# Reading a Charged Helical Surface: A Worked Example in Binder Design

The target is a YtzC family protein from Robertmurraya; the sequence shown may be one domain of it. The site is mostly helical and poses a mixed chemical problem. Basic residues (R65, H69, R70, R72) lie among acidic ones (E47, E66), a run of amides (Q76, Q77, Q79, N80) offers hydrogen bonds, and nonpolar surface is scarce, mainly L73, L84 and the methyl group of T83. A loop, L85 to R87, closes one end. A binder must pair charges without crowding like against like, satisfy polar groups, and still find something greasy to cover.

Target sequence: MATHQSMINLFERCNAVLRNAETQFNISSRQDHFNDENLDIAMRELEDAYNDVAKMALSANEVQREDLHRMRLQIQQLQNQMTLLDR

The starting design is a 66-residue minibinder with three helices. Helix 1 carries R4, R7, R11, N15 and D18 along the target; a loop holds S21; helix 2 brings I22 and D25 to H69 and R65; helix 3 places I43, D46, F54 and E57 against the target's E66-to-L84 stretch.

Starting design: MSRRERRIRRRLRNNIADFPSILPDIRRTIRRGGTPTPAALEILRDTLQSFVDFVREAIRELRRAA

Modelled complex:
């Protein structure tokens, strides 16, 4: 069973990962400079966050799973955008 | 196969694998004689739209590479 505190901790980390990934995406999309290393790190953090949300969903109740599904969608949308950026 | 094609393939695999995550919950609700909440339906709608958007761009990129 997912605890209230474990949900809070997970969402805080996921939001931090999302904020960093959005920053690195915006930097890369402007093409002011080319920093593959920071973008790669952000992508790994997104994948880790995605997996952690998926794991939490296994023990979540139905209301918690809705919140987790929304978070997974946010992570996935950014991952999709970042994949297309490297044109 | 190019590096870009591999990344697109990987994202498609992950999107497809993750696509059913909300569907089992919705199917279960309907099976129990309930109605999915507006929030659950919004998640489904947004998930479908995100997948459609990515597939549209993947088609464009794969056609350009051909």
């Amino acid at each position: 069973m997912a605890t209230h505190q474990s949900m809070i901790n997970l969402f805080e980390r996921c939001n931090a990962v999302l904020r960093n990934a959005e920053t690195q995406f915006n930097i890369s999309s402007r093409q002011d400079h080319f920093n593959d290393e920071n973008l790669d790190i952000a992508m790994r953090e997104l994948e880790d966050a995605y997996n952690d949300v998926a794991k939490m969903a296994l023990s979540a109740n139905e209301v918690q799973r809705e919140d987790l599904h929304r978070m997974r969608l946010q992570i996935q949308q950014l991952q999709n955008q970042m994949t297309l950026l490297d044109r | 196969m190019s590096r870009r094609e591999r990344r697109i393939r990987r994202r498609l695999r992950n999107n497809i694998a993750d696509f059913p995550s909300i569907l089992p919950d919705i199917r279960r609700t309907i099976r129990r004689g309930g109605t999915p909440t507006p929030a659950a339906l919004e998640i489904l709608r947004d998930t479908l739209q995100s997948f459609v958007d990515f597939v549209r761009e993947a088609i464009r990129e794969l056609r350009r590479a051909a």

Everything here is computed, structures and outcomes alike: each effect is labeled by an interface score from a structure prediction model, not by a laboratory assay.

1. The first step is the swap T47S, on the binder's helix 3. It is predicted to strengthen binding, and it becomes the running best. The contacts do not explain why. T47 only grazes the target's L73, and S47 does the same with one methyl group fewer. Elsewhere, S21 now reaches the target's H69 through its side chain instead of its backbone, and the binder's R7 comes near the like-charged R87.

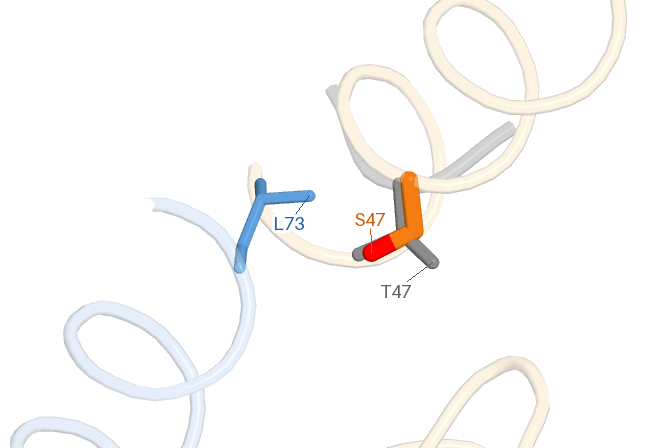
The swap T47S, with the old side chain in gray, the new one in orange and the target's L73 in blue. Throughout, dashed lines are the polar contacts of just the one model drawn; a bond that most other predictions lack is treated as absent in the text.

2. The next step is R32F, at the end of helix 2. Predicted affinity is essentially unchanged, so the running best stays as it was. R32 has only a glancing contact with the target's E62, and F32 has no lasting contact at all. An arginine that hardly meets its acidic neighbor probably has little to lose. In helix 3, S50 settles against the target's Q77 while F54 gives up its contact with T83.

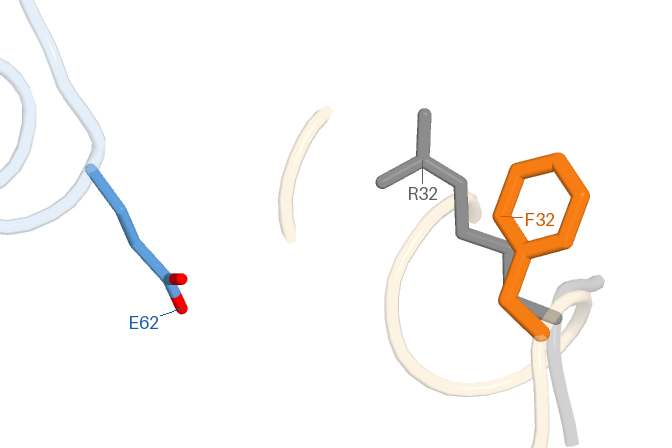
The swap R32F, shown with the target's E62.

3. Now N14R, on helix 1. This swap scores above the running best and replaces it. N14 has no lasting contact with the target, whereas R14 forms a salt bridge with E47 and a hydrogen bond to N51. A long, positive side chain plausibly suits this spot because it can reach an acidic partner that asparagine leaves alone. The neighbors shift too: R11 also pairs with E47, and R4 gains a hydrogen bond to the backbone of L85.

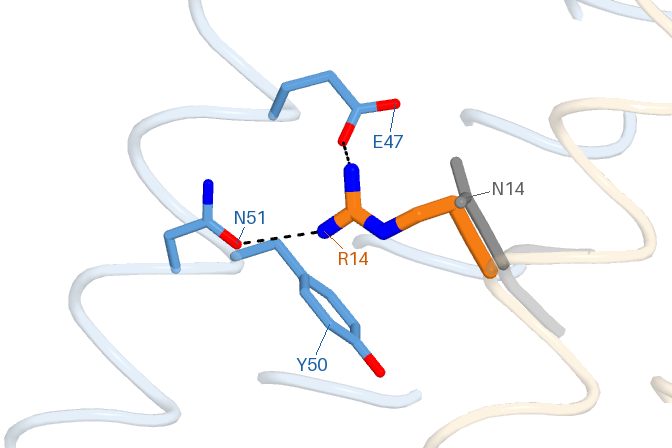
The swap N14R, shown with the target's E47, Y50 and N51.

4. The step S21D falls in the loop between helices 1 and 2. It is computed to be neutral and is not carried forward. S21 hydrogen-bonds to the target's H69 and rests against R72. D21 touches both residues and forms a salt bridge with R72, but the binder's D18 loses its own salt bridge to that same arginine. The likely reading is an exchange: one acid takes over a partner that another already had.

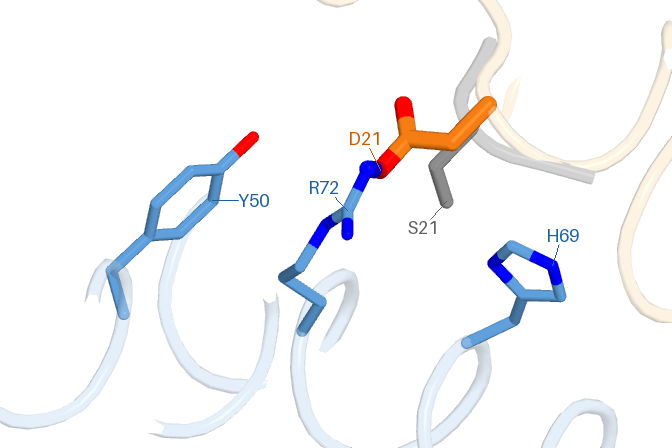
The swap S21D, shown with the target's Y50, H69 and R72.

5. P24G changes a residue near the start of helix 2. It is predicted to weaken binding, and the running best stands. Neither P24 nor G24 has a lasting contact with the target, so any effect must be indirect. Glycine leaves the backbone much freer than proline does, which may loosen the segment around it. Consistent with that, S21 loses its hydrogen bond to H69 and T37 loses its own to E66, although D18 picks up contacts with R72 and Q76.

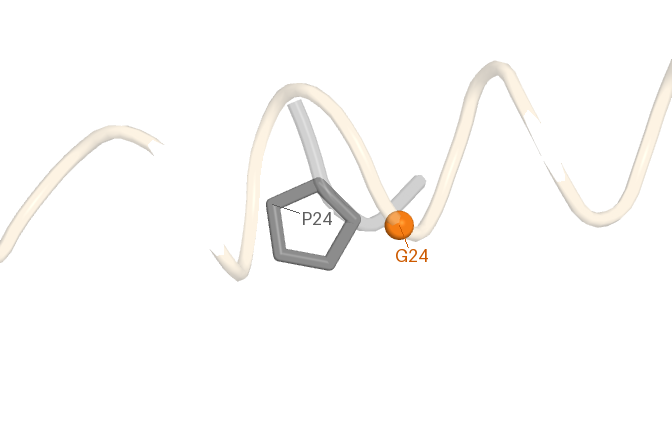
The swap P24G, where no target residue is close enough to be drawn.

6. I8T, on helix 1, is computed to be unfavorable and is set aside. I8 lightly touches the target's T83; T8 lightly touches T83 and L84. The direct contact therefore hardly changes, but the side chain becomes polar, which may suit this partly nonpolar neighborhood less well. Nearby, R4 loses its hydrogen bonds to the backbone of L84 and L85.

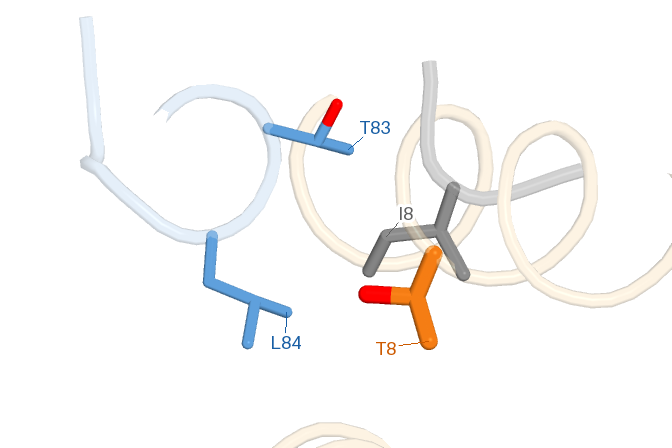
The swap I8T, shown with the target's T83 and L84.

7. I22V trims a side chain on helix 2. The prediction barely distinguishes it from the running best, which is kept. Both I22 and V22 rest against the target's H69. Valine is smaller by one carbon but just as nonpolar, so the contact probably survives with little change.

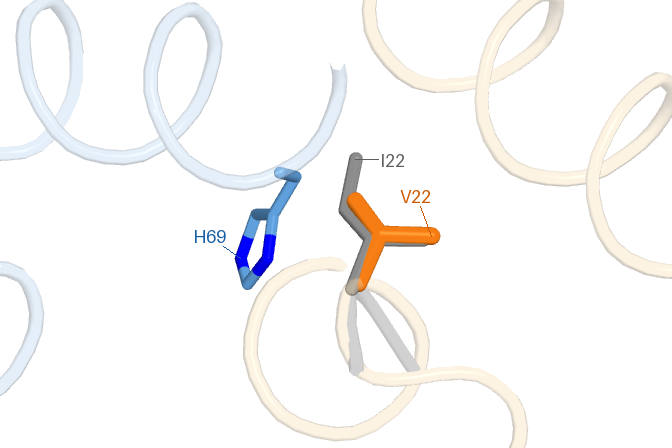
The swap I22V, shown with the target's H69.

8. R11K keeps the positive charge in the middle of helix 1. It is nonetheless predicted to bind far more weakly, and the running best remains. R11 pairs with the target's E47, hydrogen-bonds to Q79 and lies against Q79, N80 and T83. K11 keeps the salt bridge and the contact with T83 but loses the rest. Charge alone seems not to be enough here; arginine's larger, flatter head group, with more hydrogen-bonding capacity, likely suits the amides better. R4 and N15 also lose contacts, so the damage may not be purely local.

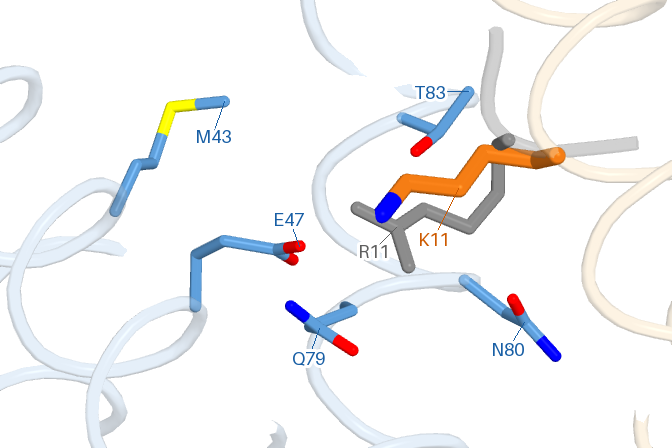
The swap R11K, shown with the target's M43, E47, Q79, N80 and T83.

9. E57R reverses a charge on helix 3. Predicted affinity stays about level, and the swap is not adopted. Both E57 and R57 lie against the target's L84. Since L84 is uncharged, the sign of the side chain's charge plausibly matters little there. The binder's D25 loses its packing against R65, with no clear cost.

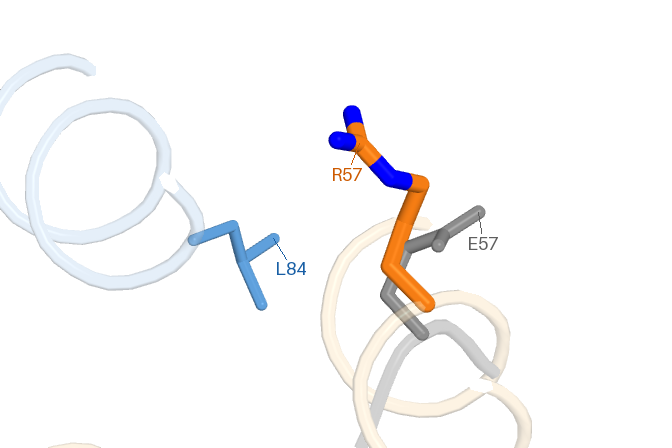
The swap E57R, shown with the target's L84.

10. This step joins two swaps, I22V/E42A, on helices 2 and 3. Together they are predicted to bind more tightly than the running best, and both are carried forward. V22 still rests against H69, and A42 brushes the target's R70 just as E42 does. I22V alone makes no clear difference in step 7, so E42A, or the pairing, may matter, but E42A is never tested by itself. The contacts at these two positions do not explain the gain. Elsewhere, R7 acquires a hydrogen bond to the backbone of R87.

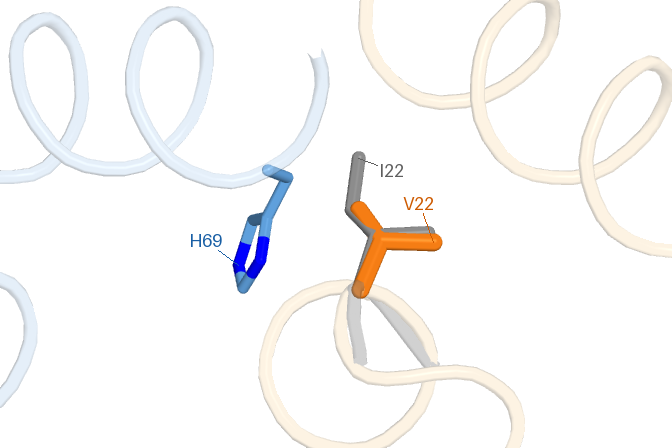
The swap I22V from the pair I22V/E42A, shown with the target's H69.

11. F54I, on helix 3, scores far below the running best and is rejected. F54 lies against the target's N80 and L84; I54 keeps only L84. Isoleucine is greasy but smaller and not aromatic, so it probably covers less of this surface. The binder's D46 also loses its salt bridge to R70, and I43 its contact with E66, while R4 and R7 find new contacts near the loop that do not make up the difference.

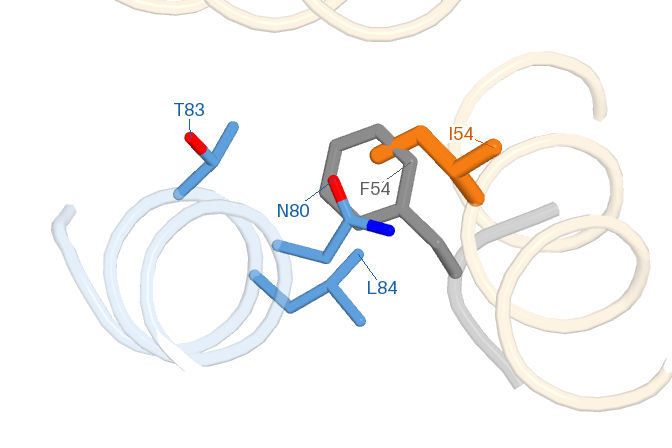
The swap F54I, shown with the target's N80, T83 and L84.

12. The pair R14Q/S21N changes helix 1 and the loop after it. Its computed effect is negligible, and the running best is retained. In the current model R14 has only light contacts with E47, Y50, N51 and Q76, not the firm salt bridge seen when it first appears, and Q14 has no lasting contact. N21 trades the hydrogen bond to H69 for one to R72, while D18 loses its salt bridge to R72. With two swaps at once, small effects could be cancelling.

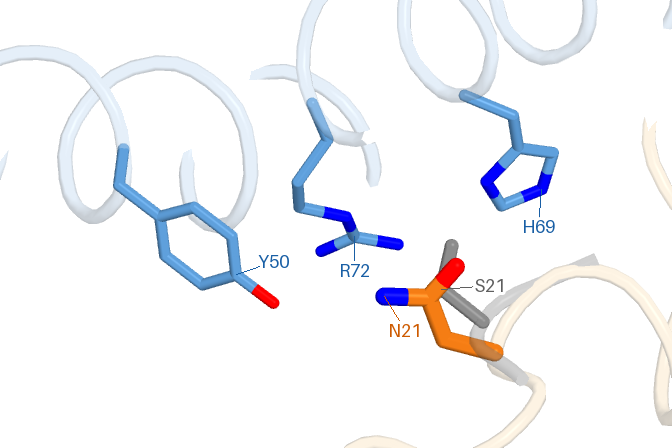
The swap S21N from the pair R14Q/S21N, shown with the target's Y50, H69 and R72.

13. A42D/I43Q places two polar side chains side by side on helix 3. The pair is predicted to leave binding much as it was, so neither swap is kept. D42, like A42, just brushes R70. I43 rests against E66, H69 and R70; Q43 gives up E66 but hydrogen-bonds to R70 and to the backbone of H69. New polar contacts may be compensating for lost nonpolar cover, though the pair cannot separate the two swaps.

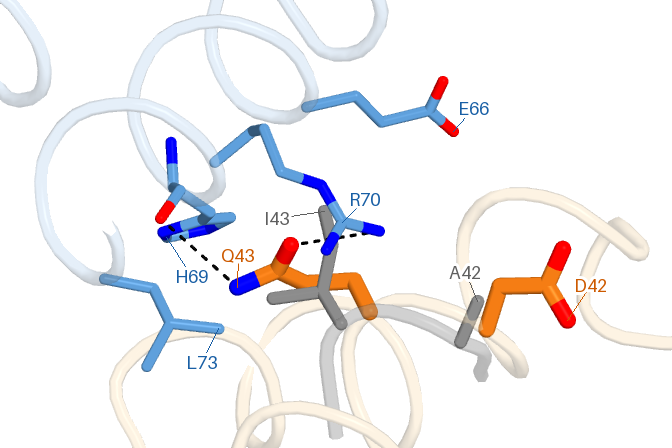
The pair A42D/I43Q, shown with the target's E66, H69, R70 and L73.

14. I8V returns to helix 1. It scores level with the running best, which does not change. V8 touches T83 as lightly as I8 does. Valine is close to threonine in size but nonpolar, so the contrast with I8T points to polarity as the likelier problem in step 6. R7 loses its hydrogen bond to the backbone of R87 here without a visible penalty.

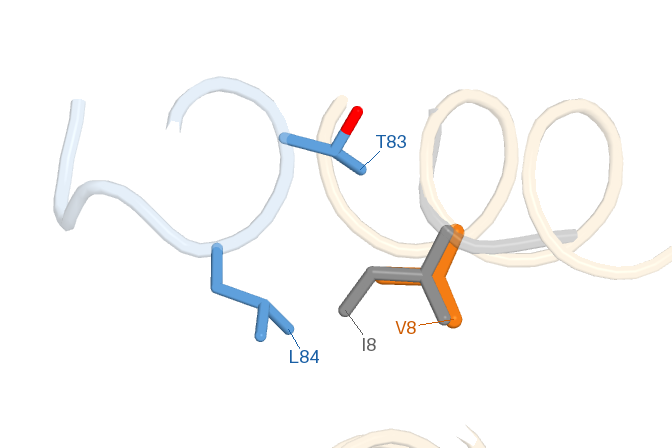
The swap I8V, shown with the target's T83 and L84.

15. R7Y, also on helix 1, is predicted to bind more weakly and is discarded. R7 hydrogen-bonds to the backbone of R87 and lies along that residue despite the like charges; Y7 makes only light contacts with D40, T83 and R87. Removing the repulsion does not rescue the swap. Because step 14 loses the same hydrogen bond at no clear cost, the loss of R7's broader contact with R87 is the likelier reason.

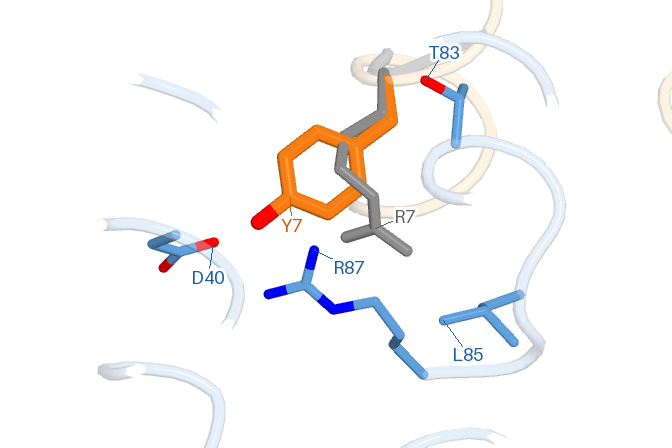
The swap R7Y, shown with the target's D40, T83, L85 and R87.

16. D46G removes an acidic side chain from helix 3. Predicted affinity hardly moves, and the running best holds. D46 forms a salt bridge with the target's R70; G46 merely grazes L73 and Q77. D18 loses its salt bridge to R72 as well. These charge pairs apparently count for little in the prediction, which also makes the loss of D46's bridge an unlikely main cause of the drop with F54I.

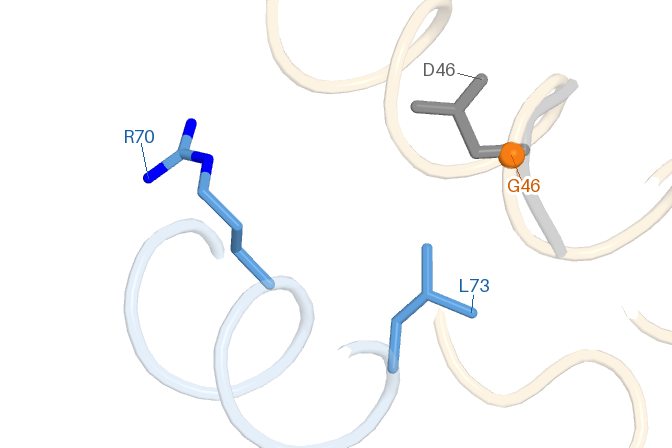
The swap D46G, shown with the target's R70 and L73.

17. T37S, in the loop before helix 3, is computed to be neither favorable nor unfavorable, and it is not adopted. T37 and S37 both hydrogen-bond to the target's E66. Serine keeps the hydroxyl and drops only a methyl group, which probably explains the even result.

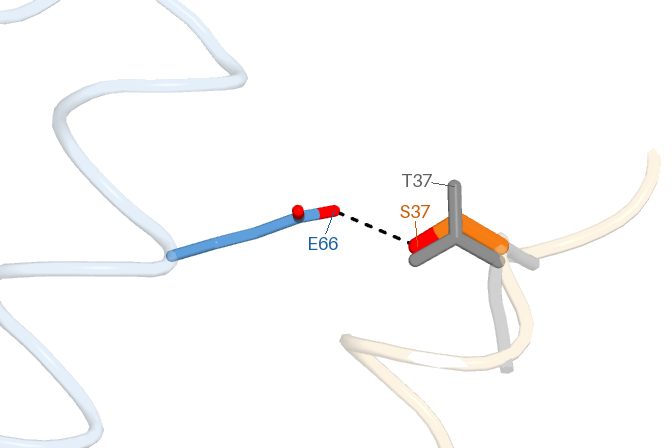
The swap T37S, shown with the target's E66.

The overall best is therefore the design from step 10, which carries N14R, I22V, E42A and T47S. It is predicted to bind far more tightly than the starting design.

Final design: MSRRERRIRRRLRRNIADFPSVLPDIRRTIRRGGTPTPAALAILRDSLQSFVDFVREAIRELRRAA

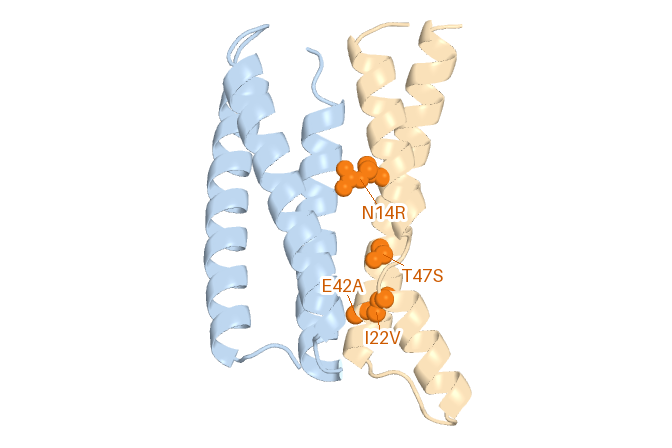
The whole final complex, with the target in pale blue, the binder in pale orange and the side chains that differ from the start as orange spheres.

What this target wants, as far as the predictions show, is a few well-fitted side chains more than the largest possible number of charge pairs. They most clearly favor arginine at binder position 11, where it meets E47 and the amides Q79 and N80, and a large aromatic at 54 against N80 and L84. Lysine at 11 and isoleucine at 54 are the swaps to avoid first. Arginine is also favored over tyrosine at 7, beside R87. Position 8 wants a nonpolar side chain, with valine as acceptable as isoleucine and threonine worse. Position 24 prefers proline to glycine, though it does not touch the target.

Other positions are more forgiving. Position 22 accepts isoleucine or valine against H69, 37 needs only a small hydroxyl side chain for E66, and 57 takes either charge beside L84. Serine or aspartate serves at 21, and the salt bridge from 46 to R70 appears dispensable.

Some lessons stay open. Arginine at 14 helps when introduced, yet its later loss alongside S21N costs nothing clear. Serine at 47 is favored without a visible reason, and alanine at 42 is supported only together with valine at 22. R4, N15, D18 and D25 also contact the target, but no swap tests them, so their importance remains a guess.